# Mutating a minibinder against a phage gp6-like head-tail connector protein

Target, a phage gp6-like head-tail connector protein from Eubacteriales: MLTADYKFYTETYHGKMEQAEFDRMAVLSSAYLDELTMGRTSGTLTADVEERAKLAFCAVADAYLLNEQGGGIASETNDGVSVTYVAGISNSKTEGRRLYEAAALFLGPTGLLYRGVR

Starting binder, 72 residues: LRRRIRRRLERLVAGADEDKRFRFMQLFDQFWDFYEYLAERIDEGREISEEDLELFRRMGRYLIRAYRRALQ

In silico complex, binder last:
């Protein structure tokens, strides 16, 4: 399965996760991209497509961490302040949509999602 | 036909959490787009490559697996 190492994550993608966080999310991100592309990330890729797939890997890893840290909206409590705090560190998108949008940002023009290229 | 099948599949997985439903329906949409590509090639009298046949089989396996997860 396709992966990106931590050096790529920090130096090329400019990600902010620490090593331990990245290592945990990398497992999930690799599995997600394998499912989403139906195994096409394990095939032969051109250099440009491979780099975009590694960027997608990093973006999905970030999205997984966001989901883990309460990326959903908590139930509204007795006042709106509690909802505002949770919403301020996450967006209103569902966890699955957040992952997909992270991947599609980089994979959309590559043909690895069969929706964009024949 | 696609819209009708899609609606039926959405109903079949309606009991699953939103994440599993989204993942499954996303794979279904990719599968159907590829199916339409194959149908167009057949209508044009073109050969279906072994690579395309293998991808079609693999998509089927991924789609069935996602469906089963949604029903768990």
């Amino acid at each position: 399965m396709l992966t990106a190492d931590y050096k790529f994550y920090t130096e090329t993608y400019h990600g902010k996760m620490e090593q331990a966080e990245f290592d945990r999310m990398a497992v999930l991100s690799s599995a997600y991209l394998d499912e989403l592309t139906m195994g096409r990330t394990s095939g032969t890729l051109t250099a440009d497509v491979e780099e975009r797939a590694k960027l997608a890997f990093c973006a999905v890893a970030d999205a997984y961490l966001l989901n883990e840290q309460g990326g959903g909206i908590a139930s509204e409590t007795n006042d709106g302040v509690s909802v505002t705090y949770v919403a301020g560190i996450s967006n209103s998108k569902t966890e699955g949509r957040r992952l997909y949008e992270a991947a599609a940002l980089f994979l959309g023009p590559t043909g690895l999602l069969y929706r964009g290229v024949r | 036909l696609r819209r009708r099948i899609r609606r039926r599949l959405e109903r079949l997985v309606a009991g699953a959490d939103e994440d599993k439903r989204f993942r499954f329906m996303q794979l279904f949409d990719q599968f159907w787009d590829f199916y339409e590509y194959l149908a167009e090639r057949i209508d044009e009298g073109r050969e279906i490559s072994e690579e395309d046949l293998e991808l079609f089989r693999r998509m089927g396996r991924y789609l069935i697996r996602a469906y089963r997860r949604a029903l768990q």

The binder's second and third helices face a site that includes the target's acidic Asp34 and Glu35, nonpolar Leu36 and Met38, a helix bearing Tyr100, and a loop bearing Tyr114 and Arg115. All structures and binding changes here are computed by a model, not measured.

Each step mutates the baseline, the best binder so far.

## Step 1: p.Arg23Phe/p.Leu27Asn/p.Phe34Tyr

I'm considering ordering this variant. Does it bind better or worse than the baseline?

Prediction: Far worse. On binder helix 2, Arg23 forms a salt bridge with target Glu35, Leu27 rests against target Glu35, Leu36 and Met38, and Phe34 meets target Tyr114. The variant cannot be placed reliably, so no single mutation can be blamed.

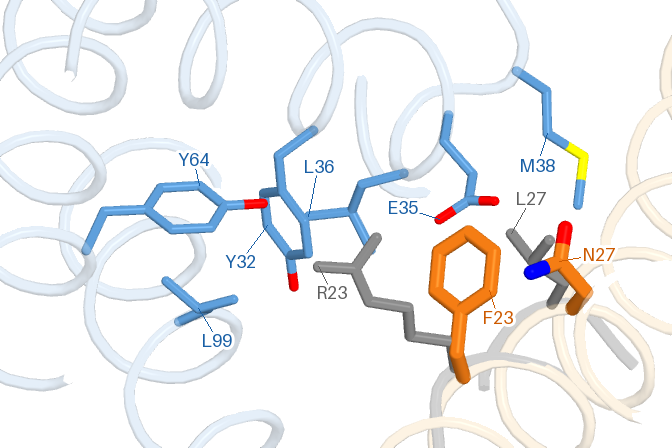
Mutations p.Arg23Phe/p.Leu27Asn overlaid on the baseline pose, with old side chains gray, new ones orange, and target residues, including Tyr32, Glu35 and Met38, blue. Throughout, dashed lines are the polar contacts of just the one model drawn; the text counts only contacts that most of the models share.

## Step 2: p.Arg23Lys/p.Tyr62Ile

Does this pair reduce affinity for the target?

Prediction: Yes, sharply, and the binding mode becomes uncertain. Tyr62, on binder helix 3, hydrogen-bonds to target Asp34 and the Gly39 backbone. Isoleucine's side chain cannot do this, which may matter more than the charge-preserving swap at 23.

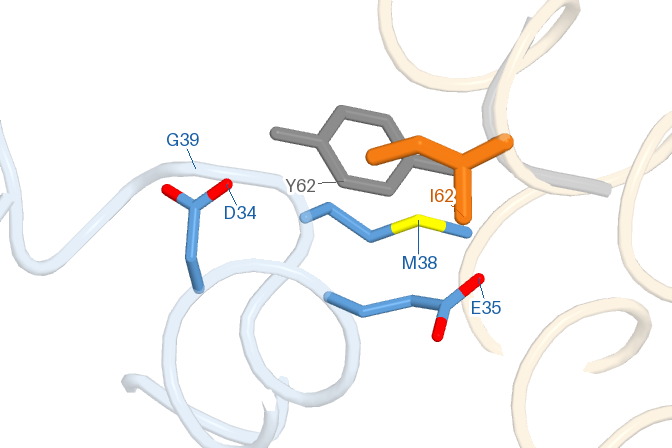
Mutation p.Tyr62Ile beside target Asp34, Glu35, Met38 and Gly39.

## Step 3: p.Arg2Pro/p.Tyr62Phe

Would these mutations hurt the binder's grip?

Prediction: Yes, they would weaken it, leaving no dependable pose. Removing binder Arg2 should ease repulsion from target Arg115, but proline may disturb helix 1, and phenylalanine at 62 lacks tyrosine's hydrogen-bonding hydroxyl.

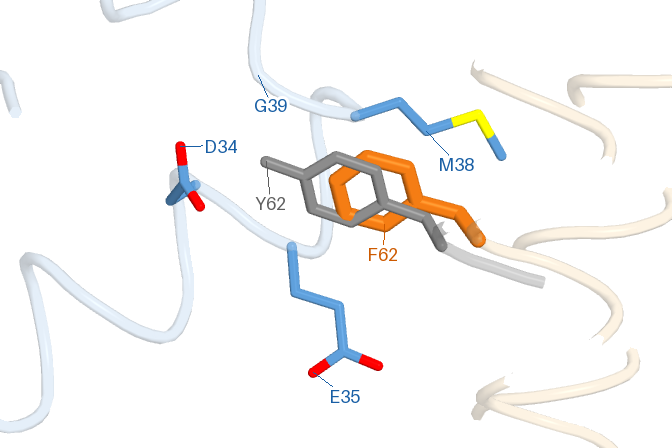
Mutation p.Tyr62Phe with target Asp34, Glu35, Met38 and Gly39.

## Step 4: p.Arg3Glu/p.Phe22Leu/p.Arg41Lys

With these mutations, would the complex be more or less stable?

Prediction: Much less stable, with its geometry unresolved. Binder Arg3 and Arg41 make no lasting target contact, whereas Phe22 lies against target Gly96, Arg97 and Tyr100. Leucine may cover that patch less well than a flat ring.

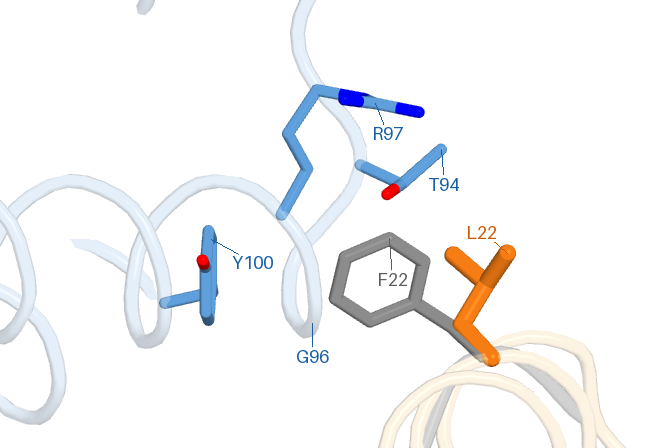
Mutation p.Phe22Leu on the baseline pose, near target Gly96, Arg97 and Tyr100.

## Step 5: p.Glu18Trp/p.Arg23Tyr/p.Phe34Trp

Does this combination improve recognition of the target?

Prediction: No, recognition worsens greatly. In the baseline, binder Glu18, Arg23 and Phe34 touch target Thr94, Tyr32 and Tyr114, respectively. The bulkier rings may crowd this face of helix 2, though no trustworthy structure emerges to show it.

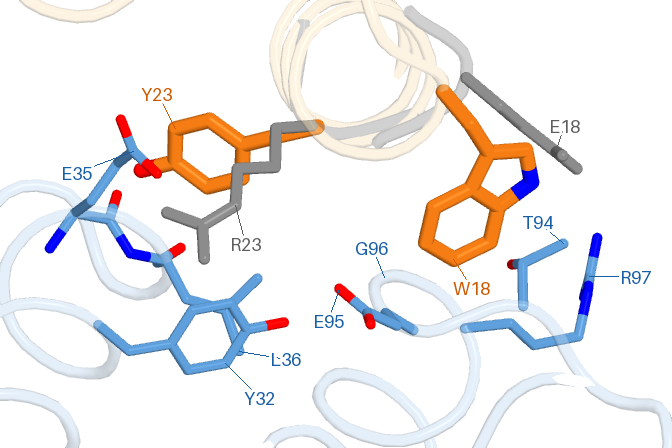
Mutations p.Glu18Trp/p.Arg23Tyr on the baseline pose, near target Tyr32, Glu35 and Thr94.

## Step 6: p.Phe34Val/p.Arg58Gln/p.Ala66Arg

Could you tell me whether this variant binds more tightly or more loosely?

Prediction: Far more loosely, and in no clear orientation. Binder Arg58 originally hydrogen-bonds to the backbone of target Met38, and Ala66 grazes target Glu35. Valine at 34 removes the ring facing target Tyr114 and suits helices poorly, a possible part of the loss.

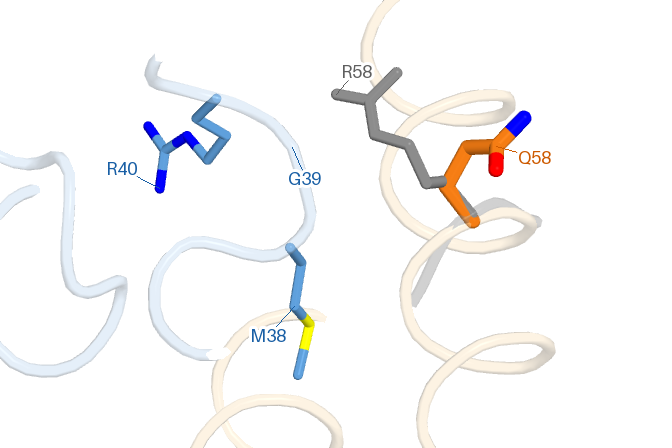
Mutation p.Arg58Gln on the baseline pose, near target Met38, Gly39 and Arg40.

## Step 7: p.Arg23Lys/p.Gln26Phe/p.Asp29Arg

Before I order this variant, is its binding better or worse than the baseline's?

Prediction: Much worse, with no reliable new contacts. Alongside the change at 23, a ring replaces binder Gln26 next to target Tyr100. Binder Asp29 lies against target Arg115, so arginine there could introduce repulsion.

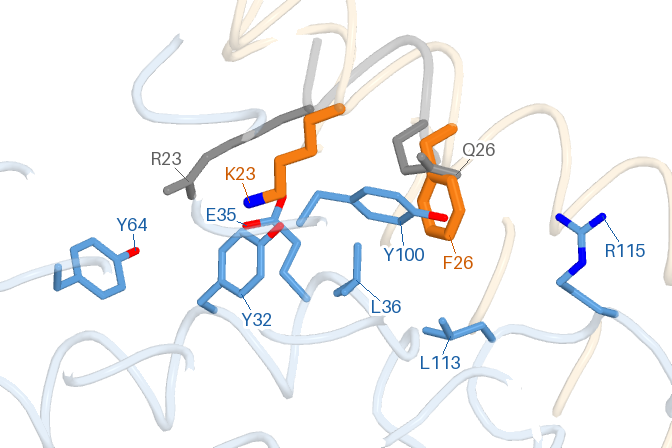
Mutations p.Arg23Lys/p.Gln26Phe with target Tyr32, Glu35 and Tyr100.

## Step 8: p.Arg23Met/p.Leu27Phe/p.Gln30Arg

Do these mutations lower the binder's affinity?

Prediction: Yes, greatly. Binder Gln30 hydrogen-bonds to the backbone of target Leu36 and Tyr114, a geometry the longer arginine may not match. Positions 23 and 27 also change beside target Glu35, and without a settled pose the cause stays open.

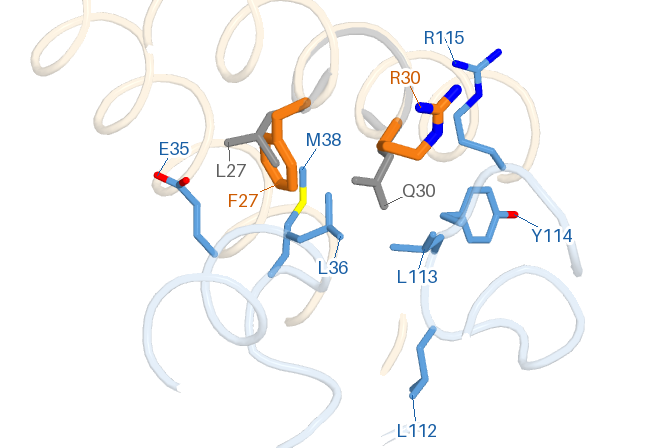
Mutations p.Leu27Phe/p.Gln30Arg on the baseline pose, near target Leu36, Met38 and Tyr114.

## Step 9: p.Tyr37Trp/p.Arg58Tyr

Would this pair loosen the binder's hold?

Prediction: Yes, severely. Binder Tyr37 only brushes target Tyr114 and Arg118, while Arg58 reaches the backbone of target Met38. The variant's placement is uncertain, and these modest contacts do not explain so large a drop.

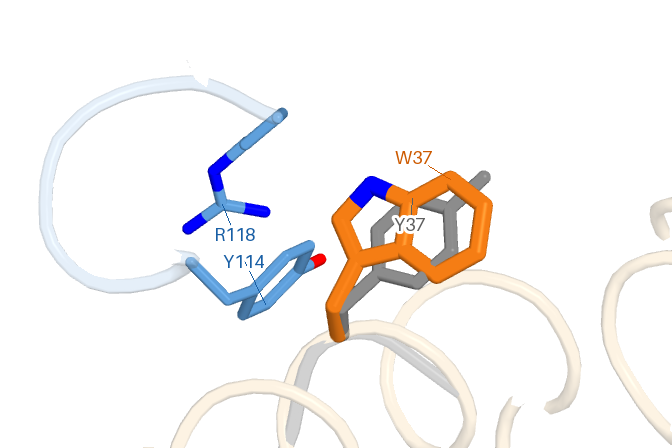
Mutation p.Tyr37Trp on the baseline pose, near target Tyr114 and Arg118.

## Step 10: p.Arg23Trp/p.Leu27Arg/p.Tyr62Arg

If these went into the binder, would the complex gain or lose stability?

Prediction: It would lose a great deal, and no convincing arrangement appears. All three original residues touch target Glu35. Arginines might seem suited to that acid, but binder positions 27 and 62 also cover target Met38, which may prefer uncharged neighbours.

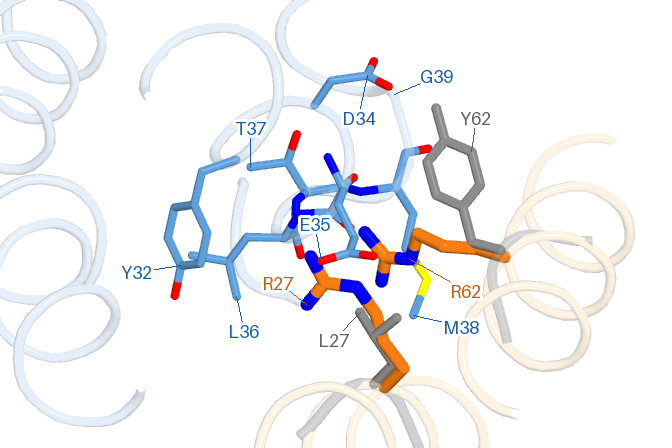
Mutations p.Leu27Arg/p.Tyr62Arg on the baseline pose, near target Asp34, Glu35 and Met38.

## Step 11: p.Glu18Arg/p.Leu27Pro/p.Tyr62Gln

Does this set confer better recognition?

Prediction: No, recognition is far poorer and the pose doubtful. The binder's charge reverses beside target Thr94, and it loses the ring covering target Asp34, Glu35 and Met38. Proline, lacking a backbone amide hydrogen, probably also distorts helix 2.

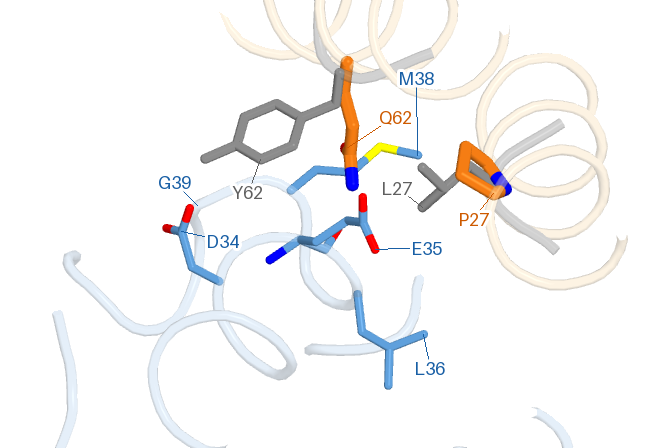
Mutations p.Leu27Pro/p.Tyr62Gln on the baseline pose, near target Asp34, Leu36 and Met38.

## Step 12: p.Asp33Ser/p.Arg58Thr

Would you kindly say whether this variant binds more tightly or more loosely?

Prediction: More tightly, and it becomes the baseline. Binder Ser33 still touches target Tyr114 but gives up aspartate's salt bridge to target Arg115. Binder Thr58 only skims target Met38, losing arginine's hydrogen bond to its backbone. Lost contacts do not explain a gain; perhaps small neutral side chains cost less to desolvate and immobilize here.

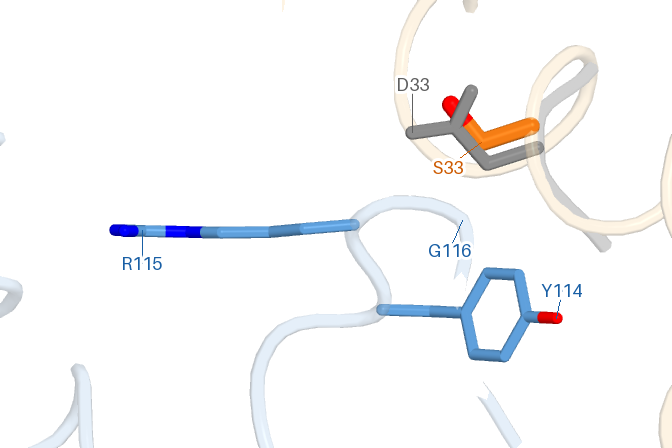
Mutation p.Asp33Ser with target Tyr114, Arg115 and Gly116.

## Step 13: p.Leu27Phe/p.Ser33Asp/p.Ala39Arg

If I order this variant, should I expect better or worse binding than the baseline's?

Prediction: Worse; binding drops. Binder Phe27 meets the same target residues as leucine, Asp33 regains its salt bridge to target Arg115, and Arg39 makes no steady contact. Elsewhere, binder Glu18 gains a bridge to target Arg97, but binder Asp19, Phe22 and Arg23 lose packing against target Glu95, Gly96 and Tyr32, respectively. The added bridges apparently fail to offset a poorer fit.

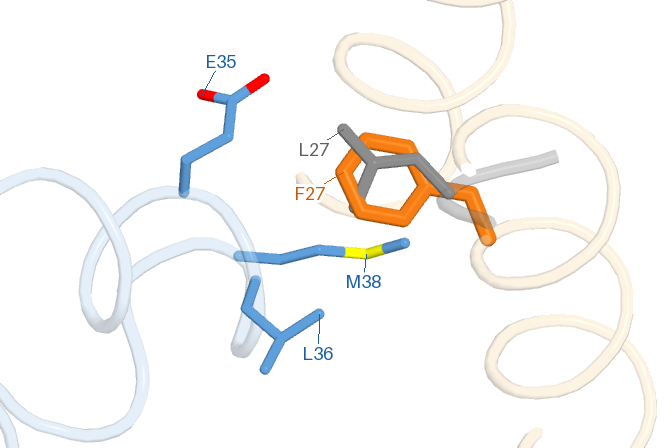
Mutation p.Leu27Phe with target Glu35, Leu36 and Met38.

## Step 14: p.Gln30Met/p.Ser33Leu/p.Tyr37Glu

Does this trio reduce affinity?

Prediction: Yes, steeply, and the binder has no well-defined position. Methionine cannot reproduce binder Gln30's hydrogen bonds to target Arg40 and the Leu36 and Tyr114 backbone, a plausible cost. Added bulk beside target Tyr114 and a new charge near target Arg118 may also contribute.

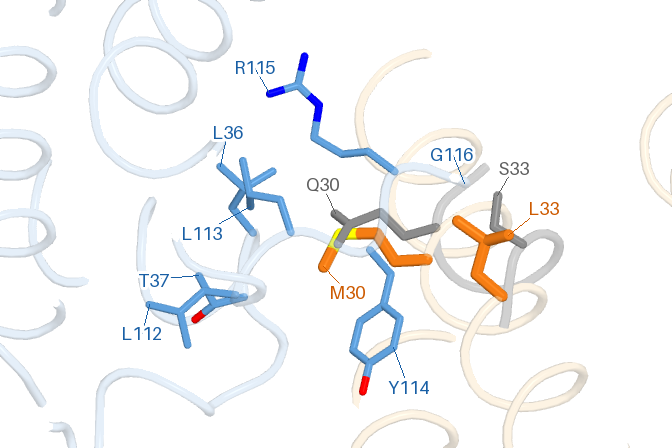
Mutations p.Gln30Met/p.Ser33Leu with target Leu36, Leu113, Tyr114 and Arg115.

## Step 15: p.Arg23Phe/p.Leu27Gln/p.Ile64Met

Would this combination hurt the binder's grip?

Prediction: No, it would improve it greatly, and all three mutations join the baseline. Binder Phe23 trades arginine's salt bridge to target Glu35 and hydrogen bond to target Tyr64 for packing across target Tyr32, Glu35 and Leu36. Binder Gln27 keeps contact with target Leu36 and Met38 and adds a hydrogen bond to the Glu35 backbone. Binder position 64 stays off the interface.

Elsewhere, binder Arg65 gains a salt bridge to target Glu35. Binder Asp19 leaves the like-charged target Glu95 to engage Thr94 and Gly96, while binder Glu18 loses contact with Thr94. Phe23 also appears in step 1, so its value seems to depend on its partners. Glutamine may reach where asparagine cannot, but that step also replaces binder Phe34.

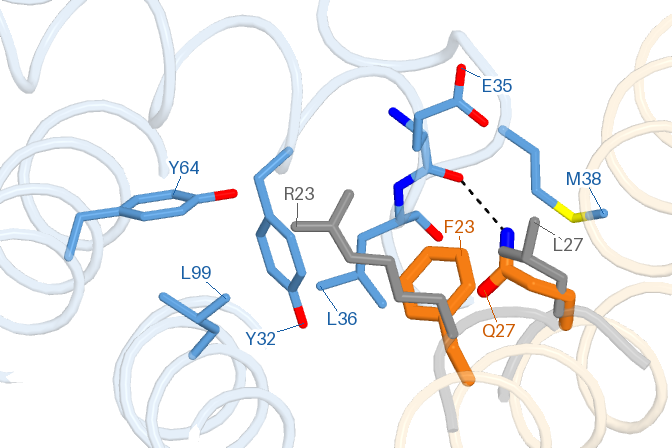
Mutations p.Arg23Phe/p.Leu27Gln with target Tyr32, Glu35, Leu36 and Met38.

## Step 16: p.Phe22Tyr/p.Phe34Met

Would this pair make the complex more or less stable?

Prediction: Far less stable, with no credible pose. Binder Phe22 sits against target Arg97 and Tyr100, where an added hydroxyl may not fit. At 34, flexible methionine may be a poor substitute for a ring against target Tyr114.

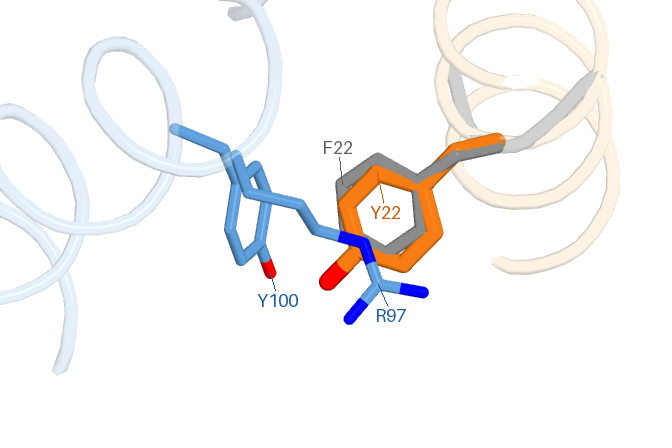
Mutation p.Phe22Tyr on the baseline pose, near target Arg97 and Tyr100.

## Step 17: p.Phe24Val/p.Gln26Val/p.Phe34Tyr

Is the target better recognized with these mutations?

Prediction: No, much less well, and the new contacts are unresolved. Binder Gln26 and Phe34 meet target Tyr100 and Tyr114, respectively, while Phe24 has no consistent target contact. Besides altering those contacts, the variant adds two branched valines that could destabilize helix 2.

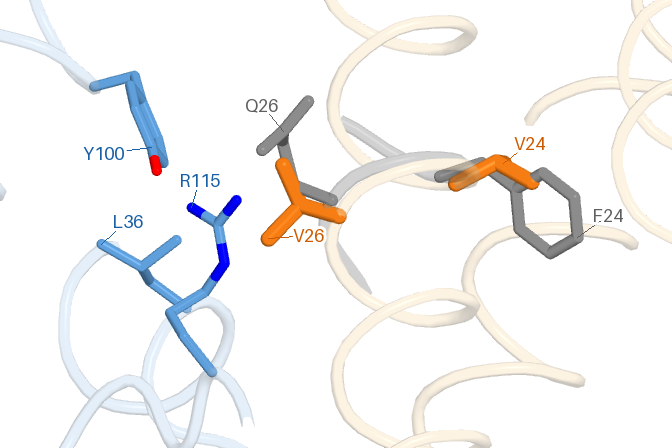
Mutations p.Phe24Val/p.Gln26Val on the baseline pose, near target Leu36, Tyr100 and Arg115.

## Step 18: p.Asp19Thr/p.Phe34Asn

May I ask whether this variant binds more tightly or more loosely?

Prediction: Much more loosely, with its orientation in doubt. Threonine may not sustain binder Asp19's hydrogen bonds to target Thr94 and the Gly96 backbone, and asparagine offers target Tyr114 little nonpolar surface.

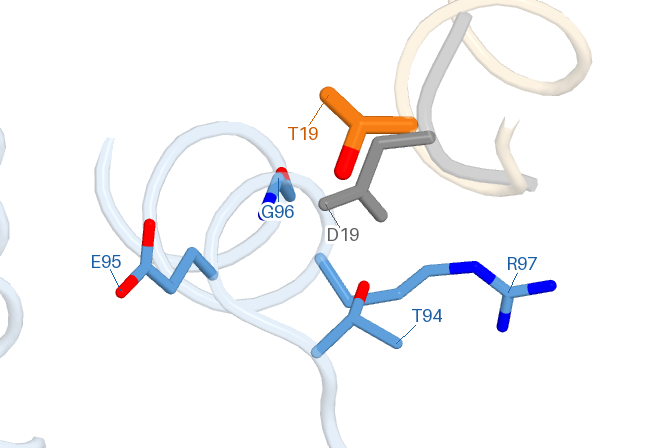
Mutation p.Asp19Thr on the baseline pose, near target Thr94, Glu95 and Gly96.

## Step 19: p.Gln30Leu/p.Arg65Asn

I'm weighing an order for this variant. Does it bind better or worse than the baseline?

Prediction: Far worse, and it cannot be positioned with confidence. Leucine cannot make binder Gln30's hydrogen bonds to target Arg40 and the Leu36 backbone, and asparagine cannot keep binder Arg65's salt bridge to target Glu35. Either loss could matter.

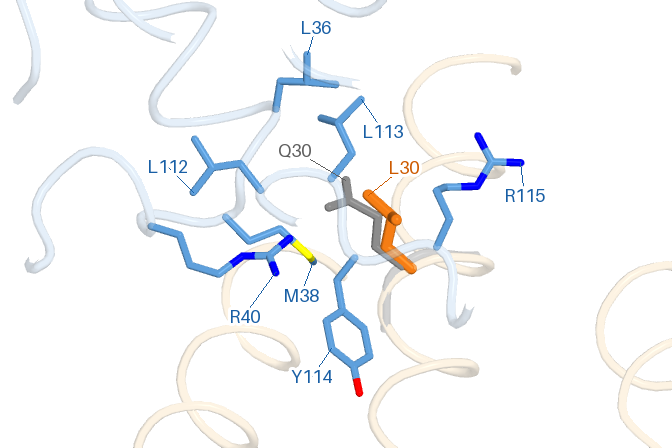
Mutation p.Gln30Leu on the baseline pose, near target Leu36, Met38, Arg40 and Leu113.

## The resulting design

The best design comes from step 15 and carries p.Arg23Phe/p.Leu27Gln/p.Asp33Ser/p.Arg58Thr/p.Ile64Met. It is predicted to bind far better than the starting binder, through a confidently modelled interface.

Final sequence: LRRRIRRRLERLVAGADEDKRFFFMQQFDQFWSFYEYLAERIDEGREISEEDLELFRTMGRYLMRAYRRALQ

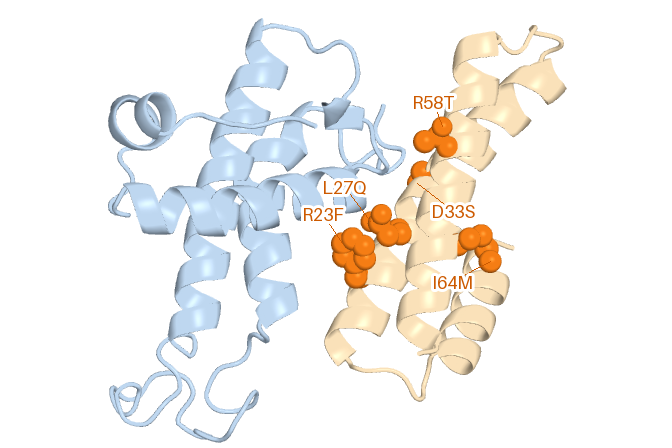
The whole final complex, target pale blue and binder pale orange, with side chains that differ from the start as orange spheres.

## What does this target want from a binder?

On binder helix 2, the predictions favor phenylalanines at 22, 23 and 34, facing target Tyr100, Tyr32 and Tyr114, respectively. Between them, they favor glutamines at 27 and 30, which can lie against target Met38 while hydrogen-bonding to nearby backbone. Binder Gln26 adds contact with target Tyr100, and Asp19 hydrogen-bonds to target Thr94 and Gly96.

On helix 3, they favor Tyr62, hydrogen-bonded to target Asp34, and arginines at 65 and 69 for target Glu35. Binder Leu55 and Met59 supply packing against target Arg40 and Met38. Small polar residues at binder 33 and 58 are favored as a pair.

The predictions disfavor variants that replace binder Phe22, Gln30, Phe34 or Tyr62, or put proline in a helix, and extra salt bridges do not guarantee a gain. Because every step changes several residues, each single-position preference remains an inference.